Mutating a minibinder against a Metarhizium tyrosinase copper-binding domain-containing protein

Target, tyrosinase copper-binding domain-containing protein from Metarhizium: MFLPYHRYLIYLYEKSLQDLCQYKDILPYWDWGLDWEDPTKSAIWDPVTGFGGDGDPEGPASVGWGSCVKDGPFADYEVLFYDFIPKLHCLSRGFGRYYKKPFPGDAFAPAAIQEVLDQLTFWNFTNAIELGPHDAIPNNICGDFFFLEAPNDPVFFLHHANLDRLWWTWQQKTQERIWEYNGLGNSSTFQSASLEDVLHMEGLGPDVKVRDVMHTNSGMFCPVATEEAIH

Starting minibinder: SRLERIIEKKIEIAKKNGNEYMENLYEGLLVLAKSPNYNFTIYQLLLLKVMLYEYRESTKDKKIKKRIKEAMKRISFVLKFLQ

Predicted complex (target, then binder):
Amino acid sequence: MFLPYHRYLIYLYEKSLQDLCQYKDILPYWDWGLDWEDPTKSAIWDPVTGFGGDGDPEGPASVGWGSCVKDGPFADYEVLFYDFIPKLHCLSRGFGRYYKKPFPGDAFAPAAIQEVLDQLTFWNFTNAIELGPHDAIPNNICGDFFFLEAPNDPVFFLHHANLDRLWWTWQQKTQERIWEYNGLGNSSTFQSASLEDVLHMEGLGPDVKVRDVMHTNSGMFCPVATEEAIH
Amino acid sequence: SRLERIIEKKIEIAKKNGNEYMENLYEGLLVLAKSPNYNFTIYQLLLLKVMLYEYRESTKDKKIKKRIKEAMKRISFVLKFLQ
């Protein structure tokens, strides 16, 4: 349920920004396909107009092969959990530090994105997008983004908004694709994918079925109604 | 504040009992209770709980499932405590 789950999560996040913070705009997406030649030069990292940059390599070490992010709007942000335990830390990033290589963009270059969009089934599309551009971003930003605590970094939502935009784009190829959902619904039980599969939100919002999030214009939300790219 | 006083007392009890996990939890809570970004932190904990639930249901590793279940329990405790 990778794609439907995150589509609904982005909707709930955007709704909460509107409800709790009086956020008036649509959640933007990170168009990393435009930043692929050097992802570290993206405007998303700008300390004034973006989300701050890399963790300071000369500053305090933090989690996930990262250091404290010391610029931008989250420079003073404190995060409570890492590795499933309470471990208070600064927001952590470490561009390229896990693989000890410059942050590569080849997995989300235009040609790589086109290969993902050319997949003929939902199952092949889901596998291609996850193993390609989805994994390349967290594995090379590192820090909080590296593992299950990825939502600790606000850039997580901009990344997943762009993944959802690519899924929406793939769905527009034919009308049949709007409702196409196949493969495994739950990998731990090997249950086949079903539009009746439930997306459990643990109180963040109501539980819904996969079918409820498949069609953005006739369903409960519209995740790409207004597109604001950041690159 | 009253919340900060309650947390400080909980830290003292955790230290006296040698409970490092609860000491770290309450020390973190004290910092968050003083933060100007308090409401954003609460929402981020909710998001983390949801992501951990999804992973718990998709993984086969019993040790990881148990660790996630414990983390979710503590996040739920923190959320109730901060309200």
């Amino acid at each position: 349920m990778f794609l439907p789950y995150h589509r609904y999560l982005i909707y709930l996040y955007e709704k909460s920004l509107q409800d709790l913070c009086q956020y008036k705009d649509i959640l933007p997406y990170w168009d990393w396909g435009l930043d692929w030649e050097d992802p570290t030069k993206s405007a998303i990292w700008d300390p004034v107009t973006g989300f701050g940059g890399d963790g300071d390599p000369e500053g305090p070490a933090s989690v996930g092969w990262g250091s404290c992010v010391k610029d931008g709007p989250f420079a003073d942000y404190e995060v409570l959990f890492y590795d499933f335990i309470p471990k208070l830390h600064c927001l952590s990033r470490g561009f390229g530090r896990y693989y000890k290589k410059p942050f590569p963009g080849d997995a989300f270059a235009p040609a790589a994105i086109q290969e993902v969009l050319d997949q003929l089934t939902f199952w092949n599309f889901t596998n291609a997008i996850e193993l390609g551009p989805h994994d390349a971003i967290p594995n090379n930003i590192c820090g909080d983004f590296f593992f299950l605590e990825a939502p600790n970094d606000p850039v997580f939502f901009l990344h997943h908004a762009n993944l959802d935009r690519l899924w929406w784009t793939w769905q527009q190829k034919t009308q049949e694709r709007i409702w196409e959902y196949n493969g495994l619904g739950n990998s731990s039980t090997f249950q086949s994918a079903s539009l009746e599969d439930v997306l459990h939100m643990e109180g963040l919002g109501p539980d819904v079925k996969v079918r409820d999030v498949m069609h953005t214009n006739s369903g409960m939300f519209c995740p790409v109604a207004t597109e604001e790219a950041i690159h | 504040s009253r919340l900060e006083r309650i947390i400080e007392k909980k830290i003292e009890i955790a230290k006296k009992n040698g409970n490092e996990y609860m000491e770290n939890l309450y020390e973190g809570l004290l910092v968050l209770a003083k933060s100007p970004n308090y409401n954003f932190t609460i929402y981020q904990l909710l998001l983390l709980k949801v992501m951990l639930y999804e992973y718990r249901e998709s993984t086969k590793d019993k040790k990881i499932k148990k660790r996630i279940k414990e983390a979710m329990k503590r996040i739920s405790f923190v959320l109730k405590f901060l309200q």

All structures and outcomes here were computed by structure prediction, and none was checked by experiment.

Variant 1. Y53R, set against the starting design, was predicted to be a stronger binder. In the binder's third helix, Y53 had rested against target H200 and E202. Arginine kept those contacts and added a hydrogen bond to H200 and a salt bridge to E202, which binder K49 now also paired with. A positive side chain probably suited this acidic spot better than a neutral ring. Y53R became the parent.

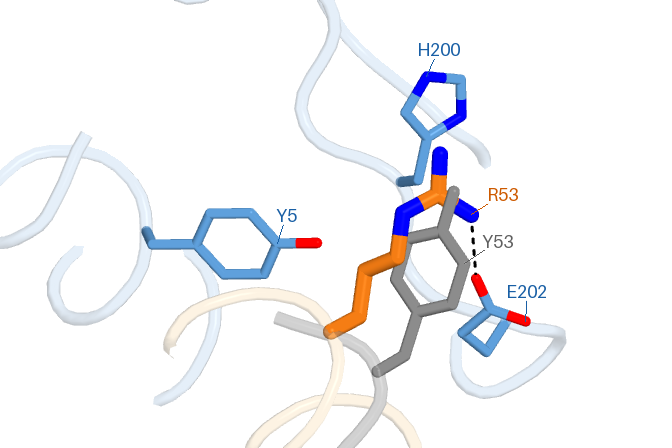
Y53R beside target Y5, H200 and E202, with the old side chain in gray, the new one in orange and target residues in blue. Only one of the repeated predictions is pictured each time, with dashes for its possible hydrogen bonds; some don't hold up in repeat predictions, and the text doesn't count them.

Variant 2. Q44F+L48K+K49S came out as a far worse predicted binder than the parent. In the parent's third helix, Q44 had hydrogen-bonded to target Y77, L48 had lain against target F81 and E149, and K49 had formed its salt bridge with target E202. The variant could not be placed reliably, so its contacts were unknown. Removing polar partners and putting a charge beside an aromatic ring were both plausible costs, but they could not be separated. The parent was kept.

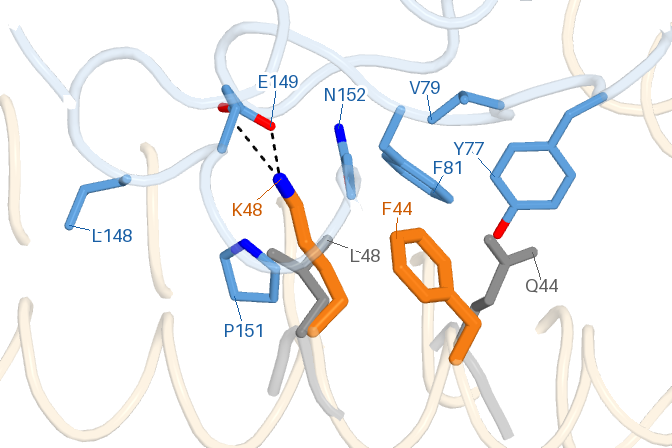
L48K and Q44F, with target residues including Y77, F81, E149 and P151.

Variant 3. With N39G, predicted affinity was lowered relative to the parent. Neither asparagine nor glycine at this third-helix position touched the target consistently, so direct contacts did not explain the result. Elsewhere, binder L25 lost target F81, and binder L32 lost target L88. Glycine tends to loosen helices, which may have mattered. The mutation was set aside.

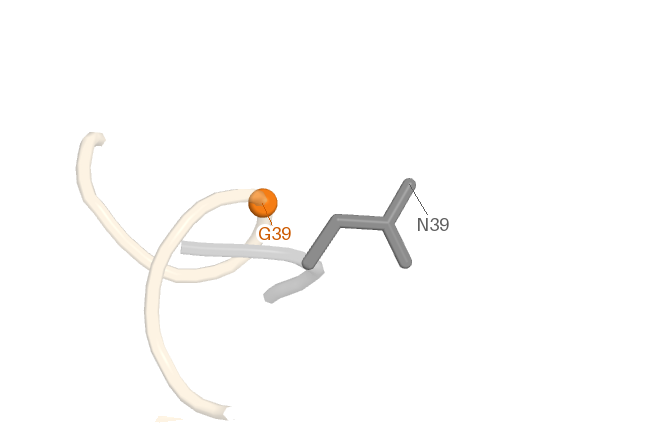
N39G, with no target residue near enough to be drawn.

Variant 4. L32K+V78T yielded a binder expected to grip the target far less firmly than the parent. L32, in the binder's second helix, had sat against target E78 and L88, while V78, in its fourth helix, had no consistent contact in this parent. No trustworthy complex emerged. Lysine might have been expected to suit the nearby glutamate, but the loss suggested a need for a nonpolar residue there, although V78T could also have contributed. Neither mutation was kept.

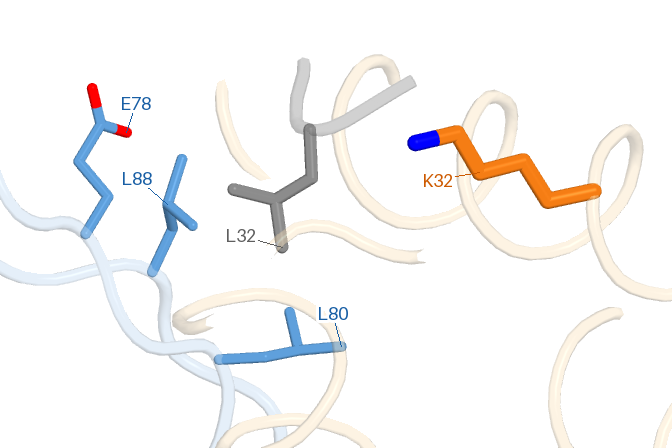
L32K near target E78, L80 and L88, with the variant laid onto the parent's pose.

Variant 5. Y43F+R67T showed a loss in predicted affinity against the parent. In the binder's third helix, F43 retained the tyrosine's contacts with target Y13, S16 and L204 and also reached L12. In the fourth helix, T67 still touched target F84 but lacked the arginine's hydrogen bond to the backbone of target D83. That missing bond was a possible cause, though neither mutation was tested alone. The parent was unchanged.

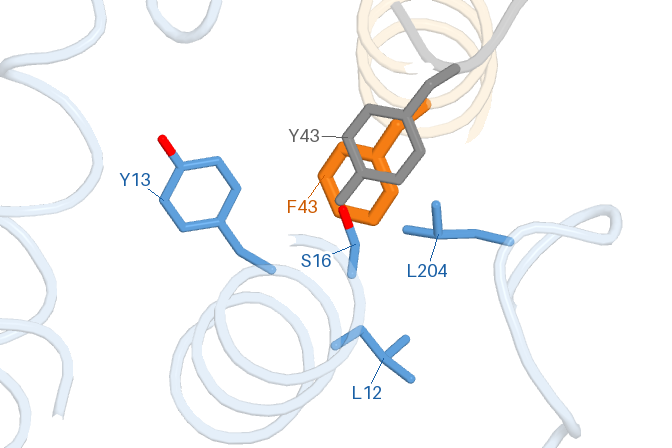
Y43F among target L12, Y13, S16 and L204.

Variant 6. Q44R+L48V+V50H was modelled as a much weaker binder than the parent. Binder V50 had nestled among target Y5, M201 and L204, with binder L48 against target F81 and E149 and binder Q44 bonded to target Y77. The prediction gave no dependable arrangement for the variant. A larger, polar histidine may have fitted poorly in the nonpolar site, and valine may have been too short at 48, but the cause remained unresolved. All three were dropped.

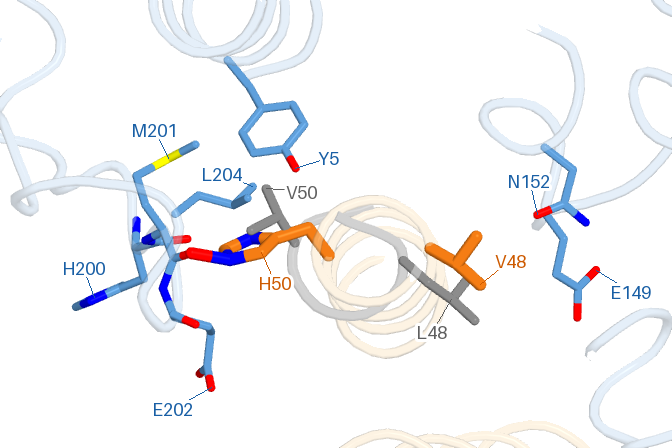
V50H and L48V, with target residues including Y5, E149, M201 and L204.

Variant 7. L25F+Q44E+E54F was predicted to be a worse binder than the parent. Binder E54 had touched only target Y5, whereas F54 also reached F2 and H6. Binder E44 preserved the hydrogen bond to target Y77. In the second helix, however, L25 had spanned target L80, F81 and P86, and F25 held only P86, while binder Y21 lost its contact with P86. A poor fit at 25 may have outweighed the wider contact at 54. The variant was not carried forward.

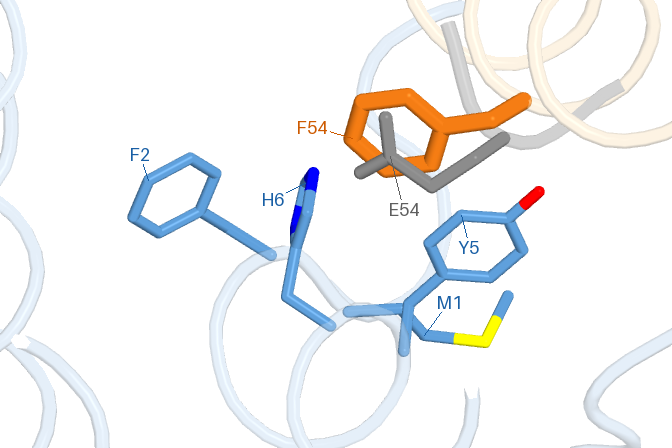
E54F beside target M1, F2, Y5 and H6.

Variant 8. For V31R+A71L, predicted affinity rose far above the parent's. In the binder's second helix, V31 had touched target L88; arginine kept that contact and formed a salt bridge with target E78. In the fourth helix, A71 had only grazed target F84, while leucine lay against both F81 and F84. Matching an acidic residue and filling space beside aromatic rings could each have helped, and their shares were unknown. This variant, which still carried Y53R, became the parent.

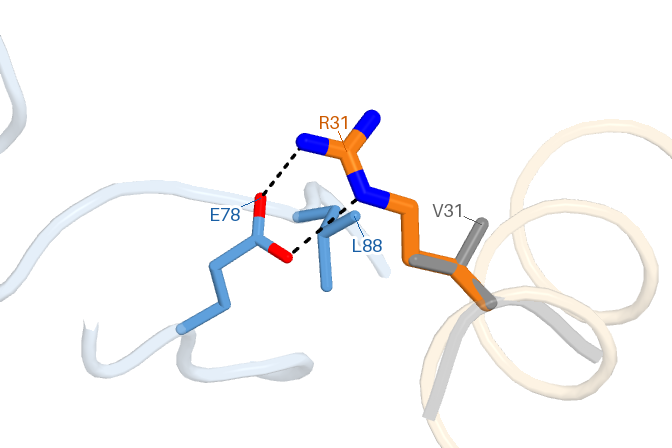
V31R beside target E78 and L88.

Variant 9. Y21S gave a binder computed to hold the target less firmly than the parent. The tyrosine, in the binder's second helix, had covered target I85 and P86. Serine merely brushed P86, and nearby binder N24 lost its contact with that proline. This target loop appeared to favor a broad side chain that could cover its nonpolar surface. Y21 was retained.

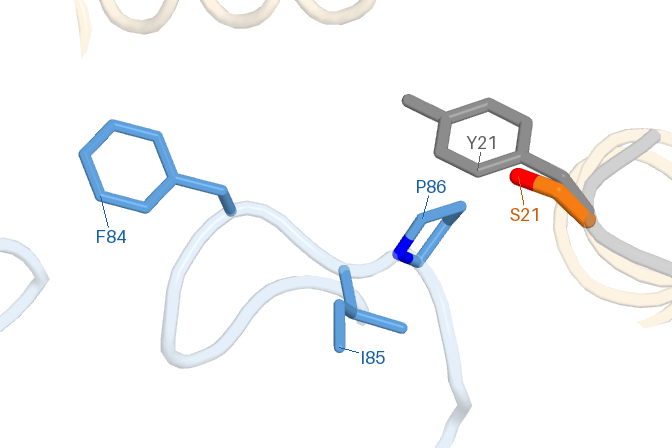
Y21S next to target F84, I85 and P86.

Variant 10. R53Q+K65I+V78A brought a large loss in predicted affinity relative to the parent. The binder shifted on the target. Its Q53 hydrogen-bonded to target Y5 and the H200 backbone and touched M201 and L204, but the salt bridge to E202 was gone. Binder V78 had by now settled against target L80 and F81, and alanine lost both. Binder position 65 made no lasting contact as either residue. The new hydrogen bonds apparently did not make up for the lost charge pairing and nonpolar contact, though no mutation was isolated. The parent stayed.

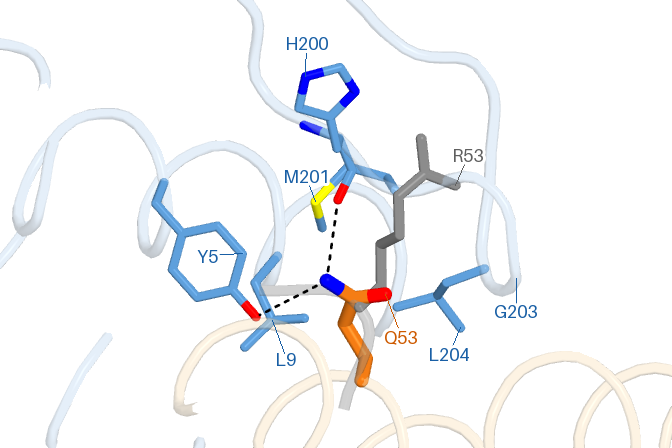
R53Q near target Y5, H200, M201 and L204, with the parent laid onto the variant's pose.

Variant 11. L25F+N39G, compared with the parent, was a far weaker binder in the prediction. Binder L25 had touched target F81 and P86, but phenylalanine again kept only P86, and binder Y21 and N24 both lost that proline. Binder position 39 still had no consistent contact. The repeat of the pattern from variant 7 suggested that the ring disturbed its neighbors, but N39G had been unfavorable alone and could share the blame. The pair was discarded.

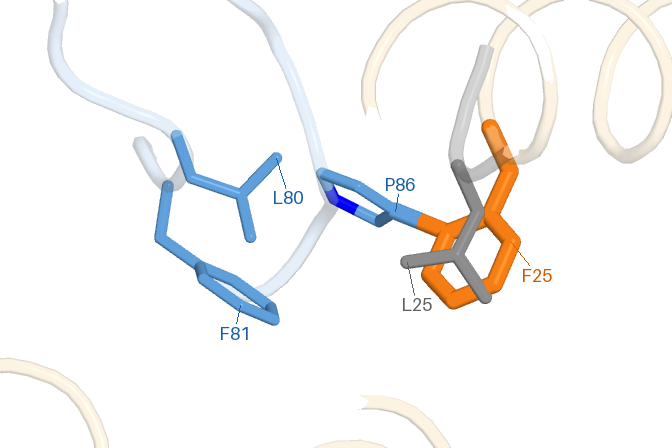
L25F beside target L80, F81 and P86.

Variant 12. L32N was computed to be a far worse binder than the parent. Binder L32 had lain against target L80 and L88, and with asparagine the model found no convincing placement. This single mutation showed how sensitive the position was. Together with variant 4, it suggested that these target leucines needed a hydrophobic partner. L32 was retained.

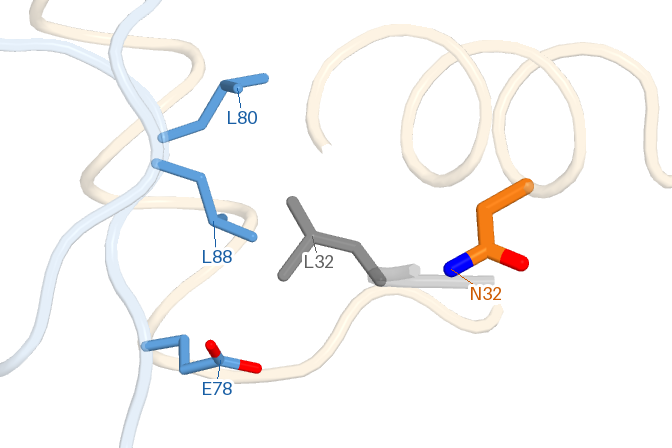
L32N near target E78, L80 and L88, with the variant superimposed on the parent's pose.

Variant 13. With L45I+S58H+V78K, predicted affinity fell far below the parent's. Binder L45 and V78 had both touched target F81, with V78 also reaching L80, while binder S58 had only skimmed target S187. The variant's position on the target was too uncertain for contacts to be read. A charge at 78 and a reshaped side chain at 45 may have disrupted the nonpolar cluster around F81, and a cost from the histidine could not be excluded. None was adopted.

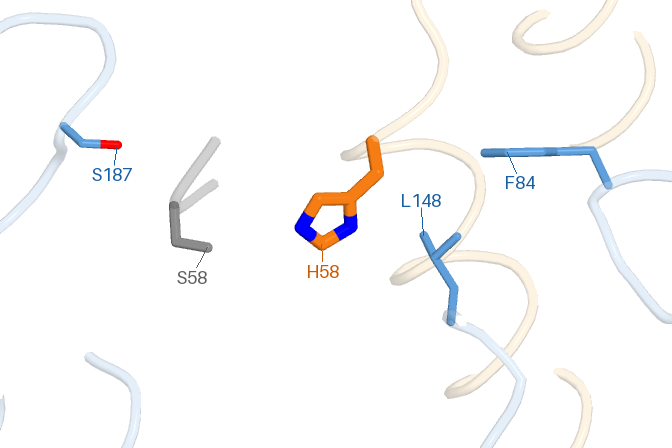
S58H near target F84, L148 and S187, with the variant laid onto the parent's pose.

Variant 14. N39G+Y43L+L47M produced a binder expected to grip the target more firmly than the parent. Binder L43 gave up the tyrosine's hydrogen bond to target S16 and its contact with L204, but stayed against Y13 and S16 and reached L17. Binder M47 touched the same target residues as leucine had: L9, Y13, F157 and L204. Nearby, binder F40 gained target P154 and binder Q44 hydrogen-bonded to target Y13, while binder K49 lost its salt bridge. Leucine and flexible methionine may have let the third helix settle better against this largely nonpolar face. G39 still had no steady contact and, given variant 3, may simply have been tolerated. All three were carried into the new parent.

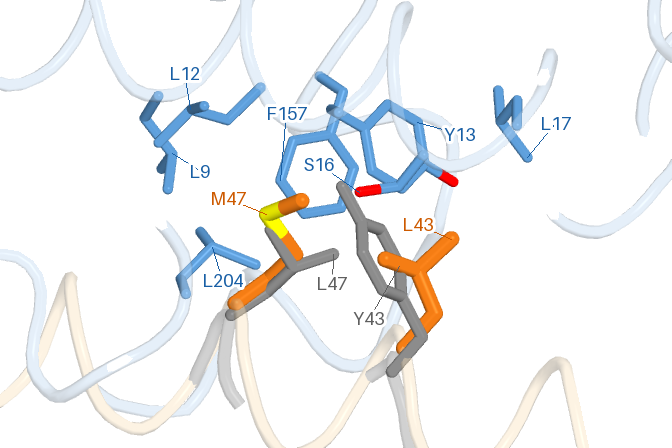
L47M and Y43L, with target residues including L9, Y13, S16, L17, F157 and L204.

Variant 15. L71Q registered a loss in predicted affinity against the parent. Glutamine touched target F81 and F84 just as leucine had, though binder Y21 lost target I85 and binder Q44 lost its bond to target Y13. A polar amide was probably a poorer partner for the aromatic rings, even when it reached them. L71 was retained.

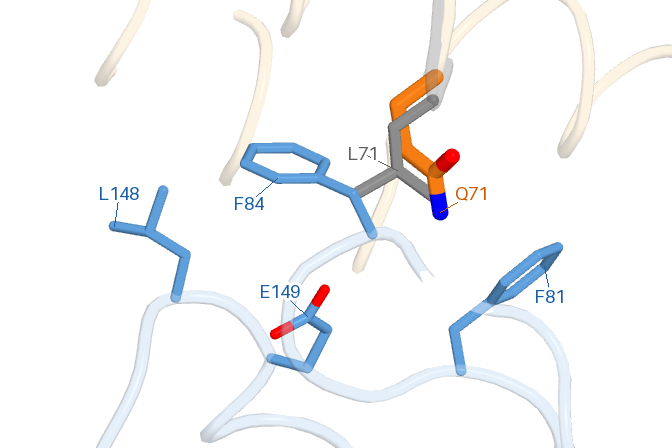
L71Q among target F81, F84, L148 and E149.

The best design overall was variant 14, carrying V31R+N39G+Y43L+L47M+Y53R+A71L. It was predicted to bind far better than the starting design, with a confidently modelled interface.

Final minibinder: SRLERIIEKKIEIAKKNGNEYMENLYEGLLRLAKSPNYGFTILQLLMLKVMLREYRESTKDKKIKKRIKELMKRISFVLKFLQ

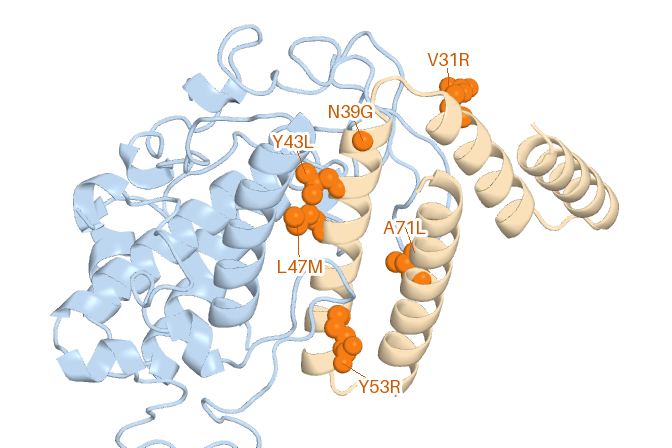
The whole final complex, with the target in pale blue, the binder in pale orange and the side chains that differ from the start as orange spheres.

The predictions favored broad hydrophobic coverage of the target loop from L80 to L88. Single mutations supported a large ring at binder position 21 and leucine at 32 and 71. Binder L25, L45 and V78 completed this patch, but were changed only in combinations. Along the binder's third helix, the best design placed nonpolar L43, M47, V50 and M51 against the target face formed by Y5, L9, Y13, F156, F157 and L204, with binder L48 against target E149 and P151. The predictions also favored arginine opposite the target's acidic residues, at 53 for E202 and, with less direct evidence, at 31 for E78.

They disfavored the small or polar replacements tried at binder positions 21, 32 and 71, and glycine at 39 on its own. Phenylalanine at 25 and replacements at 48, 50 and 78 appeared only in unfavorable combinations, which warranted caution without establishing individual blame.